Interviewer: How does a small protein grip a surface where charged arginines lie beside aromatic rings and aliphatic side chains? The target is a PadR family transcriptional regulator from Thermoleophilia.

Target sequence: MSSGELTTLSYVVLALVGRDGAAPHDLVRMTREGQRLYYAGAASKIYEQPKRLERLGYLRSERRPGRTRERSHYTLTRKGLVALRKWLAEPSTFPLIKSEAAARVLASDLATDERVVIESLRALRREIEELSAVIDADEVRAQAIPHRERQLRLVRSLGRRLLQTHLDWIAEVEGELGERHPYDPGG

Starting 94-residue minibinder: GLDENMSPEEFIKYSNKNMPDDFDDFADGMADDFDIDISSPEGEGIGYAIGYLYLSDISIAGQVKARKIFRKWKAGELDDEETLKKFQKIIKDN

Modelled complex:
């Protein structure tokens, strides 16, 4: 088990800090541009981690020039690297999945007209298609971190598979709930 | 709450009231990363708005809208004032 003072979010932040270090805004940007699908922690919680991890000895910081003000740049300490390496060896678990869409489909037998769920799913389809395009556009930015490009590509591949699975499922539901019974006079 | 027609100065004050104490640092870093010209009040406001959007948990739909607006603004298709108003609306609607 991980340390009692470190959470999964803590280890994700240590991982994002990585070899080159990061400012707090980099960490938030990284999670919103590529890893949001798999680590859905609140942006504010990610932003809070560097100071906490420094206080606990897992990160250290230095002040660096910014556009209009100095900002902290965080790097891994030896303690942080050792903790991260130990955590990397631990078994992974399947994440808990929450889906409003699945719940809406489940409850559709209670709807006045099941087809209201189809419109809800069309909105989800549009959102997934837009996110897929965003992921594709961000692929080029991973080339700016050549030592980590392969790891970023592999995680991105999982995200694309997740999105495609949802598109396939939506199509199945649309077909099932949109089907008109041949003898139904409603039509 | 947020008035989507706030001046840049009003929005920056609103942002600092509703975000962590060091939000100025965050917004500055985001403006730098996005190559935003903050020499005008509206440009500075846009930098803060992008920072606000990133640090908040906006919906994926909101995120997509924000990226569209940013691209139009960088291409010169939206002026600074109109761009800030559109970002404020996304923040308000979240």
């Amino acid at each position: 088990m991980s340390s009692g003072e470190l959470t999964t979010l803590s280890y994700v932040v240590l991982a994002l800090v990585g070899r080159d270090g990061a400012a707090p805004h980099d960490l938030v940007r990284m999670t919103r541009e590529g890893q949001r699908l798999y680590y859905a922690g609140a942006a504010s919680k990610i932003y809070e981690q560097p100071k906490r991890l420094e206080r606990l000895g897992y990160l250290r910081s230095e002040r660096r020039p910014g556009r209009t003000r100095e900002r902290s740049h965080y790097t891994l300490t030896r303690k942080g690297l050792v903790a991260l390496r130990k955590w990397l060896a631990e078994p992974s678990t399947f994440p808990l999945i929450k889906s409003e869409a699945a719940a809406r489909v489940l409850a559709s037998d209670l709807a006045t007209d099941e087809r209201v769920v189809i419109e809800s799913l069309r909105a989800l389809r549009r959102e997934i298609e837009e996110l897929s395009a965003v992921i594709d556009a961000d692929e080029v930015r991973a080339q700016a971190i050549p030592h980590r490009e392969r790891q970023l590509r592999l995680v991105r591949s999982l995200g694309r598979r997740l999105l495609q699975t949802h598109l396939d499922w939506i199509a199945e539901v649309e077909g099932e709930l949109g089907e008109r019974h041949p003898y139904d006079p409603g039509g | 709450g947020l008035d989507e027609n706030m001046s840049p100065e009003e929005f920056i004050k609103y942002s600092n009231k509703n975000m962590p104490d060091d939000f100025d640092d965050f917004a500055d870093g985001m403006a730098d990363d996005f190559d935003i010209d903050i020499s005008s009040p509206e440009g500075e406001g846009i930098g803060y708005a992008i920072g606000y959007l990133y640090l908040s948990d906006i919906s994926i739909a909101g995120q997509v809208k924000a990226r569209k607006i940013f691209r139009k603004w960088k291409a010169g298709e939206l002026d600074d004032e109109e761009t800030l108003k559109k970002f404020q609306k996304i923040i308000k609607d979240n």

Designer: Its second helix sets aspartates against target arginines, while its Phe26 and Leu55 rest on target Tyr47. All structures and outcomes here are computed, with no experimental confirmation.

Interviewer: What happens when the binder changes leucine 55 to tyrosine and arginine 67 to lysine?

Designer: It underperforms the start heavily in silico, with no reliable placement. Binder Leu55 normally fits against target Ala43 and Tyr47, where a ring may be too bulky. Binder Arg67 only grazes target Val134.

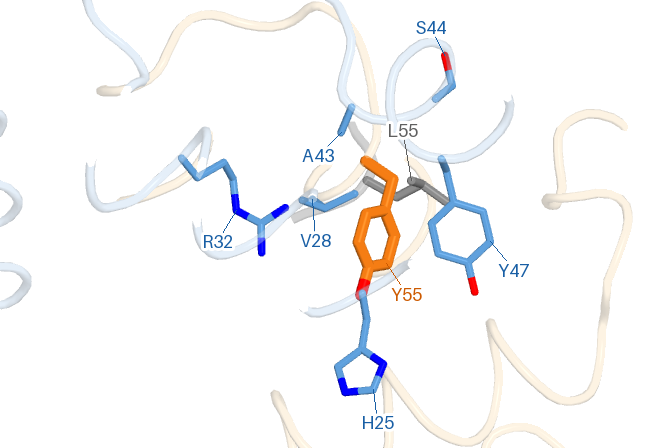
Leucine 55 to tyrosine near target Ala43 and Tyr47, with old side chains gray, new ones orange and target residues blue. Each close-up shows one of several predicted models, with close polar atoms joined by dashes; some don't hold up in repeat predictions, and the text doesn't count them.

Interviewer: And alanine 31 to phenylalanine with isoleucine 36 to phenylalanine?

Designer: This also underperforms badly in silico, leaving the pose uncertain. Binder Ala31 originally hydrogen-bonds through its backbone to target Arg67, which binder Ile36 brushes. The rings might crowd that loop.

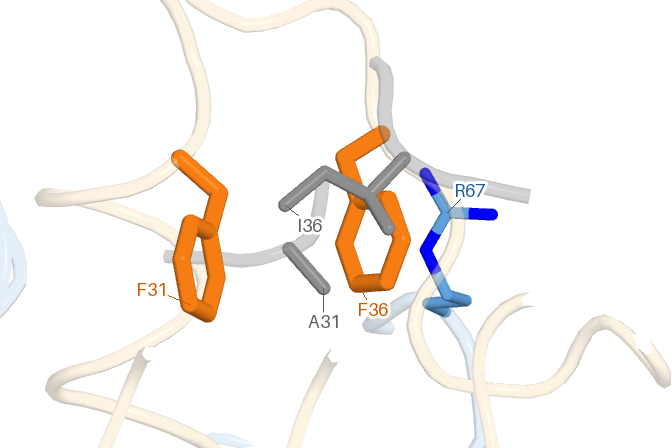
Alanine 31 and isoleucine 36 to phenylalanine near target Arg67, overlaid on the earlier pose.

Interviewer: What about aspartate 25 to threonine and aspartate 32 to isoleucine?

Designer: The pair underperforms by a wide margin in silico, without a convincing complex. Both replacements remove negative charge, and isoleucine cannot make binder Asp32's salt bridges to target Arg67 and Arg71.

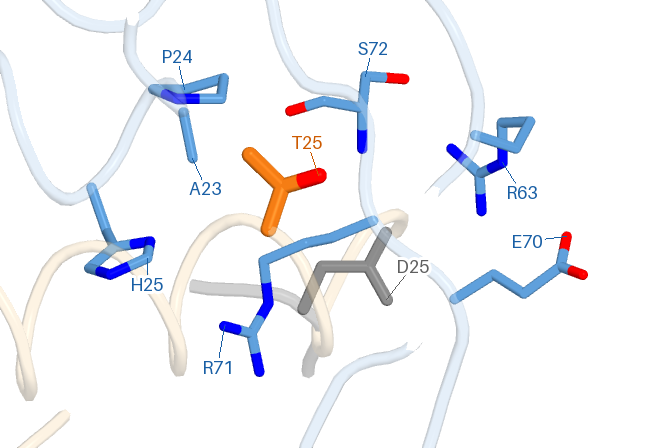
Aspartate 25 to threonine near target Arg63, Glu70 and Arg71, overlaid on the earlier pose.

Interviewer: Suppose we change glycine 29 to histidine and arginine 71 to proline?

Designer: That underperforms in silico. Binder Gly29's backbone hydrogen bond to target His25 gives way to histidine packing on target His25 and Arg71, and binder Asp28 loses its bridge to that arginine. Binder position 71 makes no lasting contact either way, but proline could disturb its helix.

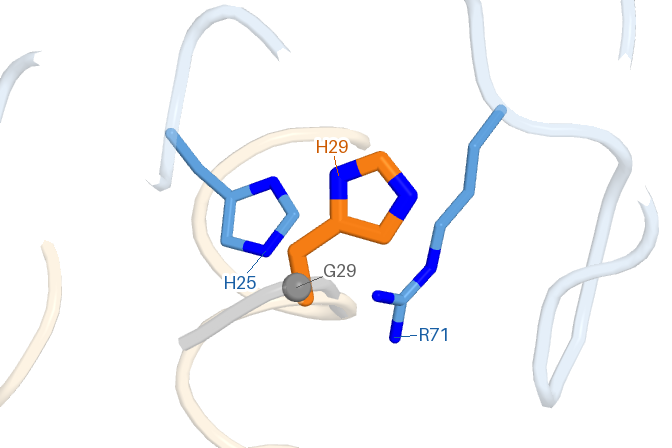
Glycine 29 to histidine beside target His25 and Arg71.

Interviewer: How do isoleucine 38 to phenylalanine and leucine 55 to isoleucine fare?

Designer: They underperform severely in silico, with no dependable pose. Binder Ile38 only skims target Thr68. Isoleucine matches leucine in size, so if position 55 is responsible, shape probably matters beside target Ala43 and Tyr47.

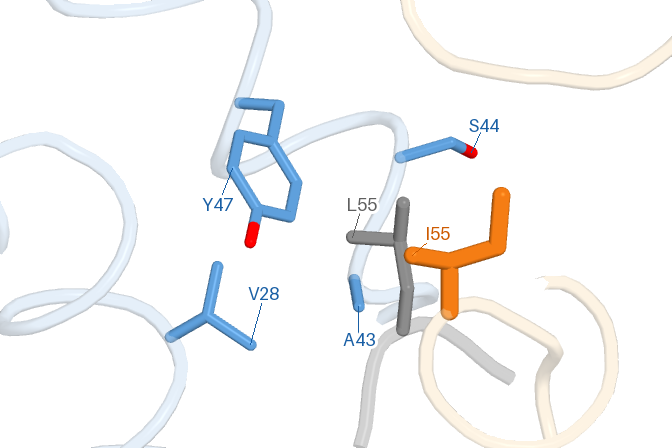
Leucine 55 to isoleucine near target Val28, Ala43 and Tyr47.

Interviewer: And aspartate 32 to leucine with isoleucine 38 to valine?

Designer: This step underperforms in silico. Binder Leu32 merely brushes target Arg67 and Arg71, where aspartate forms salt bridges, and binder Val38 loses the light touch on target Thr68. The missing charge is a plausible cause. The start remains the running best.

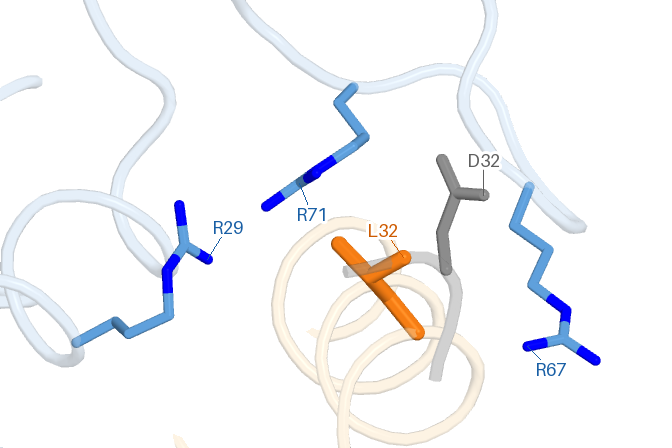
Aspartate 32 to leucine among target Arg29, Arg67 and Arg71.

Interviewer: What comes of phenylalanine 26 to valine and methionine 30 to phenylalanine?

Designer: The variant underperforms in silico. Binder Val26 keeps target His25 and Tyr47 but no longer reaches Val28, perhaps leaving a hydrophobic gap. Binder Phe30 lies against target His25 and Arg29, as methionine does.

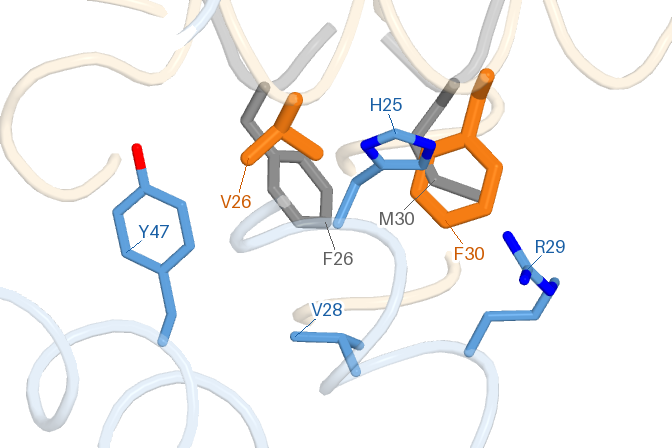
Phenylalanine 26 to valine and methionine 30 to phenylalanine near target His25, Val28, Arg29 and Tyr47.

Interviewer: And methionine 30 to phenylalanine with phenylalanine 34 to tyrosine?

Designer: This outperforms the start in silico and becomes the running best. Binder Phe30 again meets target His25 and Arg29, flat groups that can suit a ring, while binder Tyr34 just grazes Arg29. The retained Phe26 now also reaches target Pro24. Neither replacement can take sole credit.

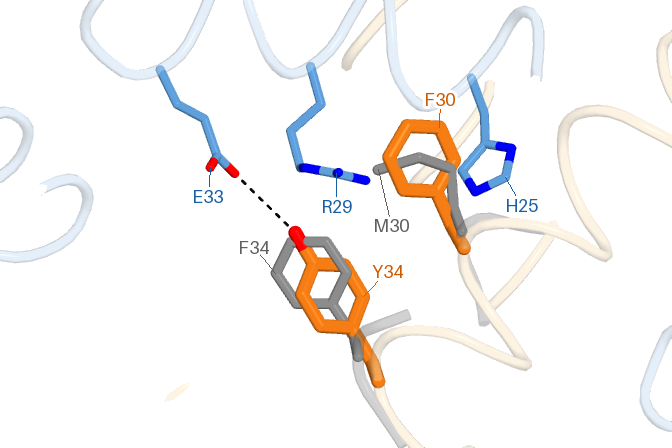
Methionine 30 to phenylalanine and phenylalanine 34 to tyrosine near target His25, Arg29 and Glu33.

Interviewer: From there, what about phenylalanine 30 to isoleucine and valine 64 to threonine?

Designer: In silico, it underperforms the running best. Binder Ile30 loses target Arg29 and hardly reaches His25, suggesting that a shorter, branched side chain covers them poorly. Binder Thr64 keeps valine's contact with target Glu130.

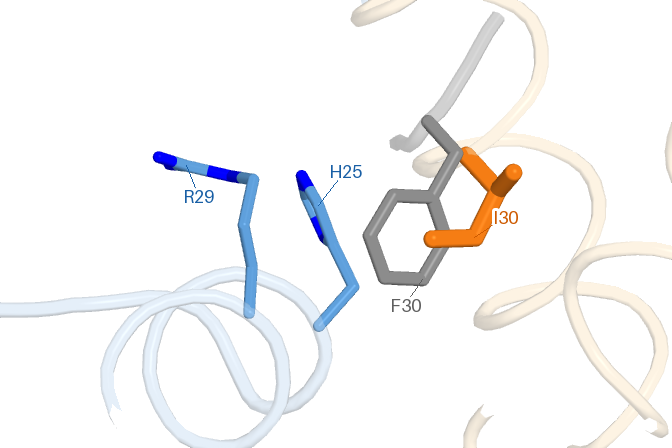
Phenylalanine 30 to isoleucine beside target His25 and Arg29.

Interviewer: How about glycine 29 to aspartate and leucine 55 to methionine?

Designer: They underperform greatly in silico, and the placement is unresolved. Binder Gly29 approaches target His25 with its backbone, so a side chain may intrude. Methionine may also fit target Ala43 and Tyr47 less snugly than leucine.

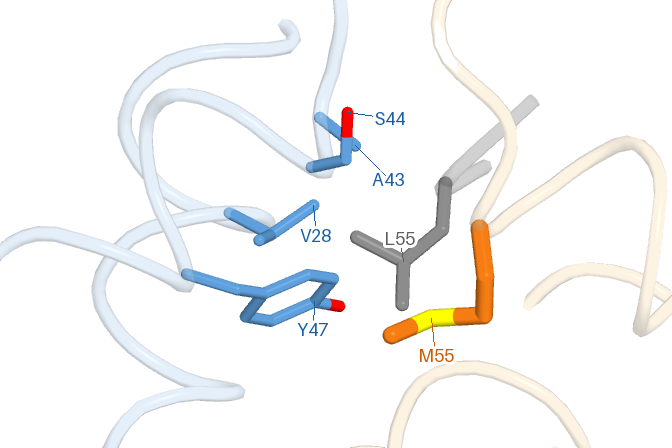
Leucine 55 to methionine near target Val28, Ala43 and Tyr47.

Interviewer: What follows from aspartate 32 to asparagine and arginine 67 to glutamate?

Designer: The design underperforms sharply in silico, with no trustworthy pose. Asparagine lacks the charge that pairs binder Asp32 with target Arg67 and Arg71. The binder's own Arg67 bridges to target Glu130 in the running best, and glutamate could turn that attraction into repulsion.

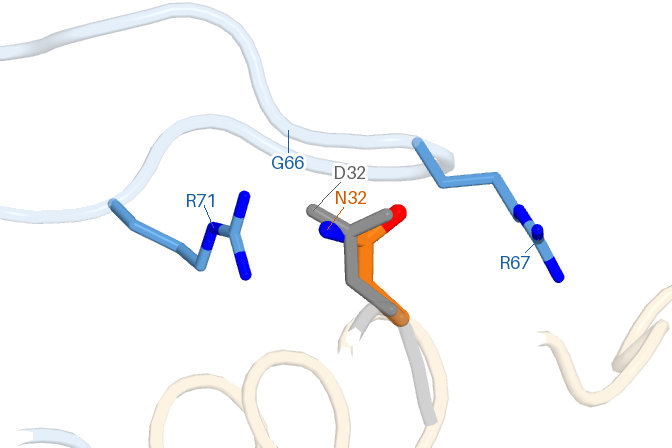
Aspartate 32 to asparagine near target Arg67 and Arg71.

Interviewer: And aspartate 22 to glutamine with arginine 67 to glutamate?

Designer: Again it underperforms heavily in silico and finds no clear placement. Glutamine cannot form binder Asp22's salt bridge to target Lys51. The shared charge reversal at binder position 67 is a suspect, though it never appears alone.

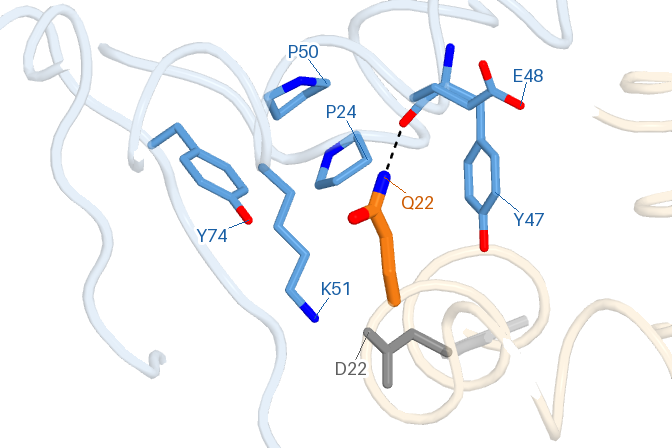
Aspartate 22 to glutamine near target Tyr47 and Lys51.

Interviewer: What about aspartate 22 to glutamate and glutamine 63 to glutamate?

Designer: This pair outperforms the running best in silico and is carried forward. Binder Glu22 preserves the bridge to target Lys51 and the backbone hydrogen bond to Tyr47. Binder Glu63 bridges to target Arg32 and Arg36, where glutamine only brushes Arg36. That added charge pairing may explain the gain.

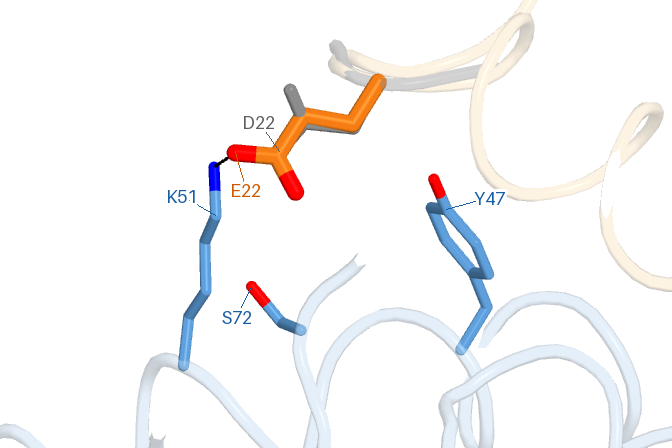
Aspartate 22 to glutamate near target Tyr47 and Lys51.

Interviewer: How does the binder take leucine 53 to glutamate and valine 64 to proline?

Designer: It underperforms drastically in silico, with no credible pose. Binder Leu53 scarcely meets target Arg32, so glutamate might harm the binder's own packing. Proline could distort the helix that holds binder Val64 against target Glu130.

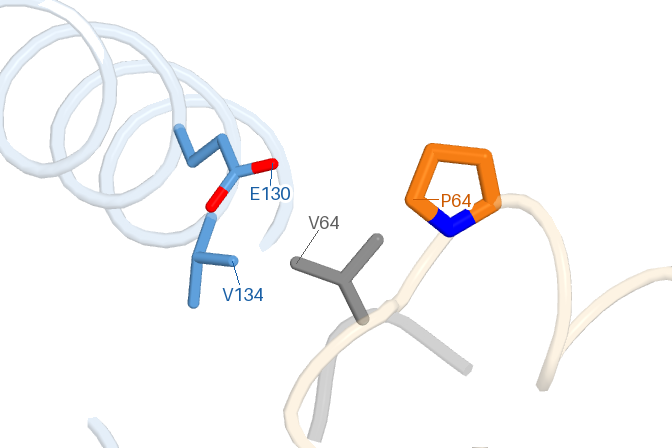
Valine 64 to proline near target Glu130 and Val134, overlaid on the earlier pose.

Interviewer: And phenylalanine 26 to lysine with aspartate 28 to leucine?

Designer: These underperform by far in silico, leaving the complex ill defined. Lysine puts a charge where binder Phe26 nestles among target Pro24, His25, Val28 and Tyr47. Leucine cannot reproduce binder Asp28's hydrogen bond to target Thr68 or its bridge to Arg71.

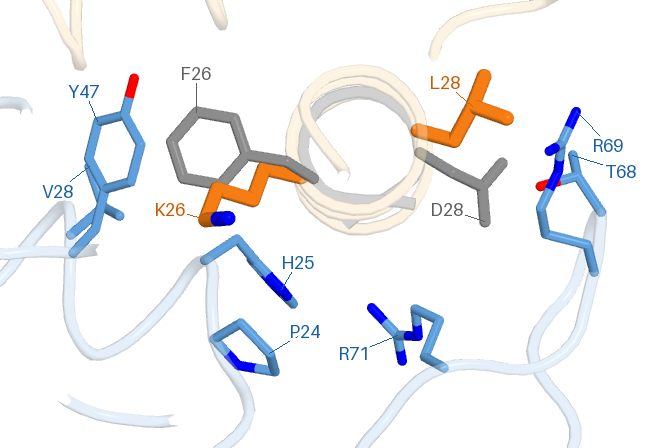
Phenylalanine 26 to lysine and aspartate 28 to leucine near target His25, Tyr47, Thr68 and Arg71.

Interviewer: What do proline 20 to glutamine and isoleucine 36 to proline do?

Designer: They underperform in silico. Binder Gln20 keeps target Tyr47 and adds a hydrogen bond to Ser44, while binder Pro36 retains the backbone bond to target Arg67. However, binder Asp25 and Asp32 lose bridges to target Arg69 and Arg67 respectively, perhaps because the loops shift.

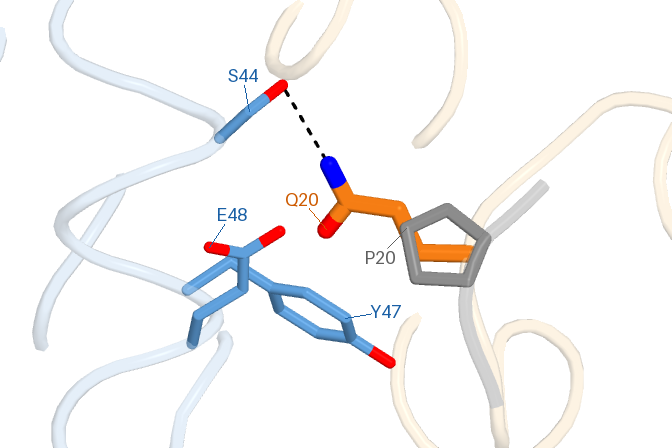
Proline 20 to glutamine near target Ser44 and Tyr47.

Interviewer: And aspartate 25 to glutamate with isoleucine 38 to threonine?

Designer: This step outperforms the running best in silico, and both replacements stay. Binder Glu25 keeps the bridge to target Arg63, adds packing on Glu70 and gives up Arg69, which binder Glu44 now engages. Binder Thr38 touches target Thr68 more lightly than isoleucine. The contacts do not settle which replacement helps.

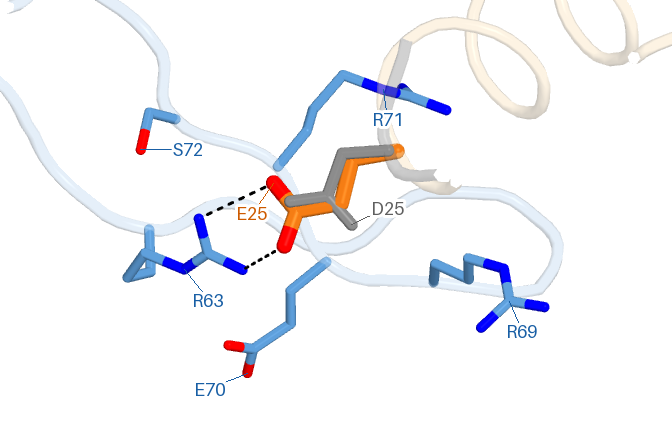
Aspartate 25 to glutamate near target Arg63, Arg69, Glu70 and Arg71.

Interviewer: Which design comes out best overall?

Designer: That one, carrying Glu22, Glu25, Phe30, Tyr34, Thr38 and Glu63. It far outperforms the start in silico, with a confidently predicted interface.

Final sequence: GLDENMSPEEFIKYSNKNMPDEFDEFADGFADDYDIDTSSPEGEGIGYAIGYLYLSDISIAGEVKARKIFRKWKAGELDDEETLKKFQKIIKDN

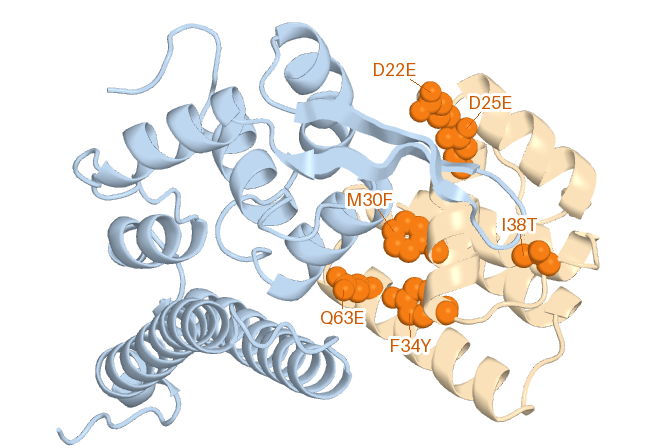
The final complex, target pale blue and binder pale orange, with side chains that differ from the start as orange spheres.

Interviewer: So what does this target want from a binder?

Designer: The predictions favor a hydrophobic core bordered by acids. On the binder, that means Phe26 and Leu55 against target Tyr47, Phe30 over target His25 and Arg29, and glycine at 29 for a close backbone approach. Binder carboxylates at 22, 25, 28, 32, 33 and 63 answer target Lys51 and the surrounding arginines, while binder Arg67 pairs with target Asp138.

The predictions disfavor neutralizing binder positions 22, 25, 28 or 32, shrinking the rings at 26 and 30, reshaping Leu55, reversing the charge at 67, and putting proline in the fourth helix. Because the replacements come in pairs, each of these preferences remains an inference.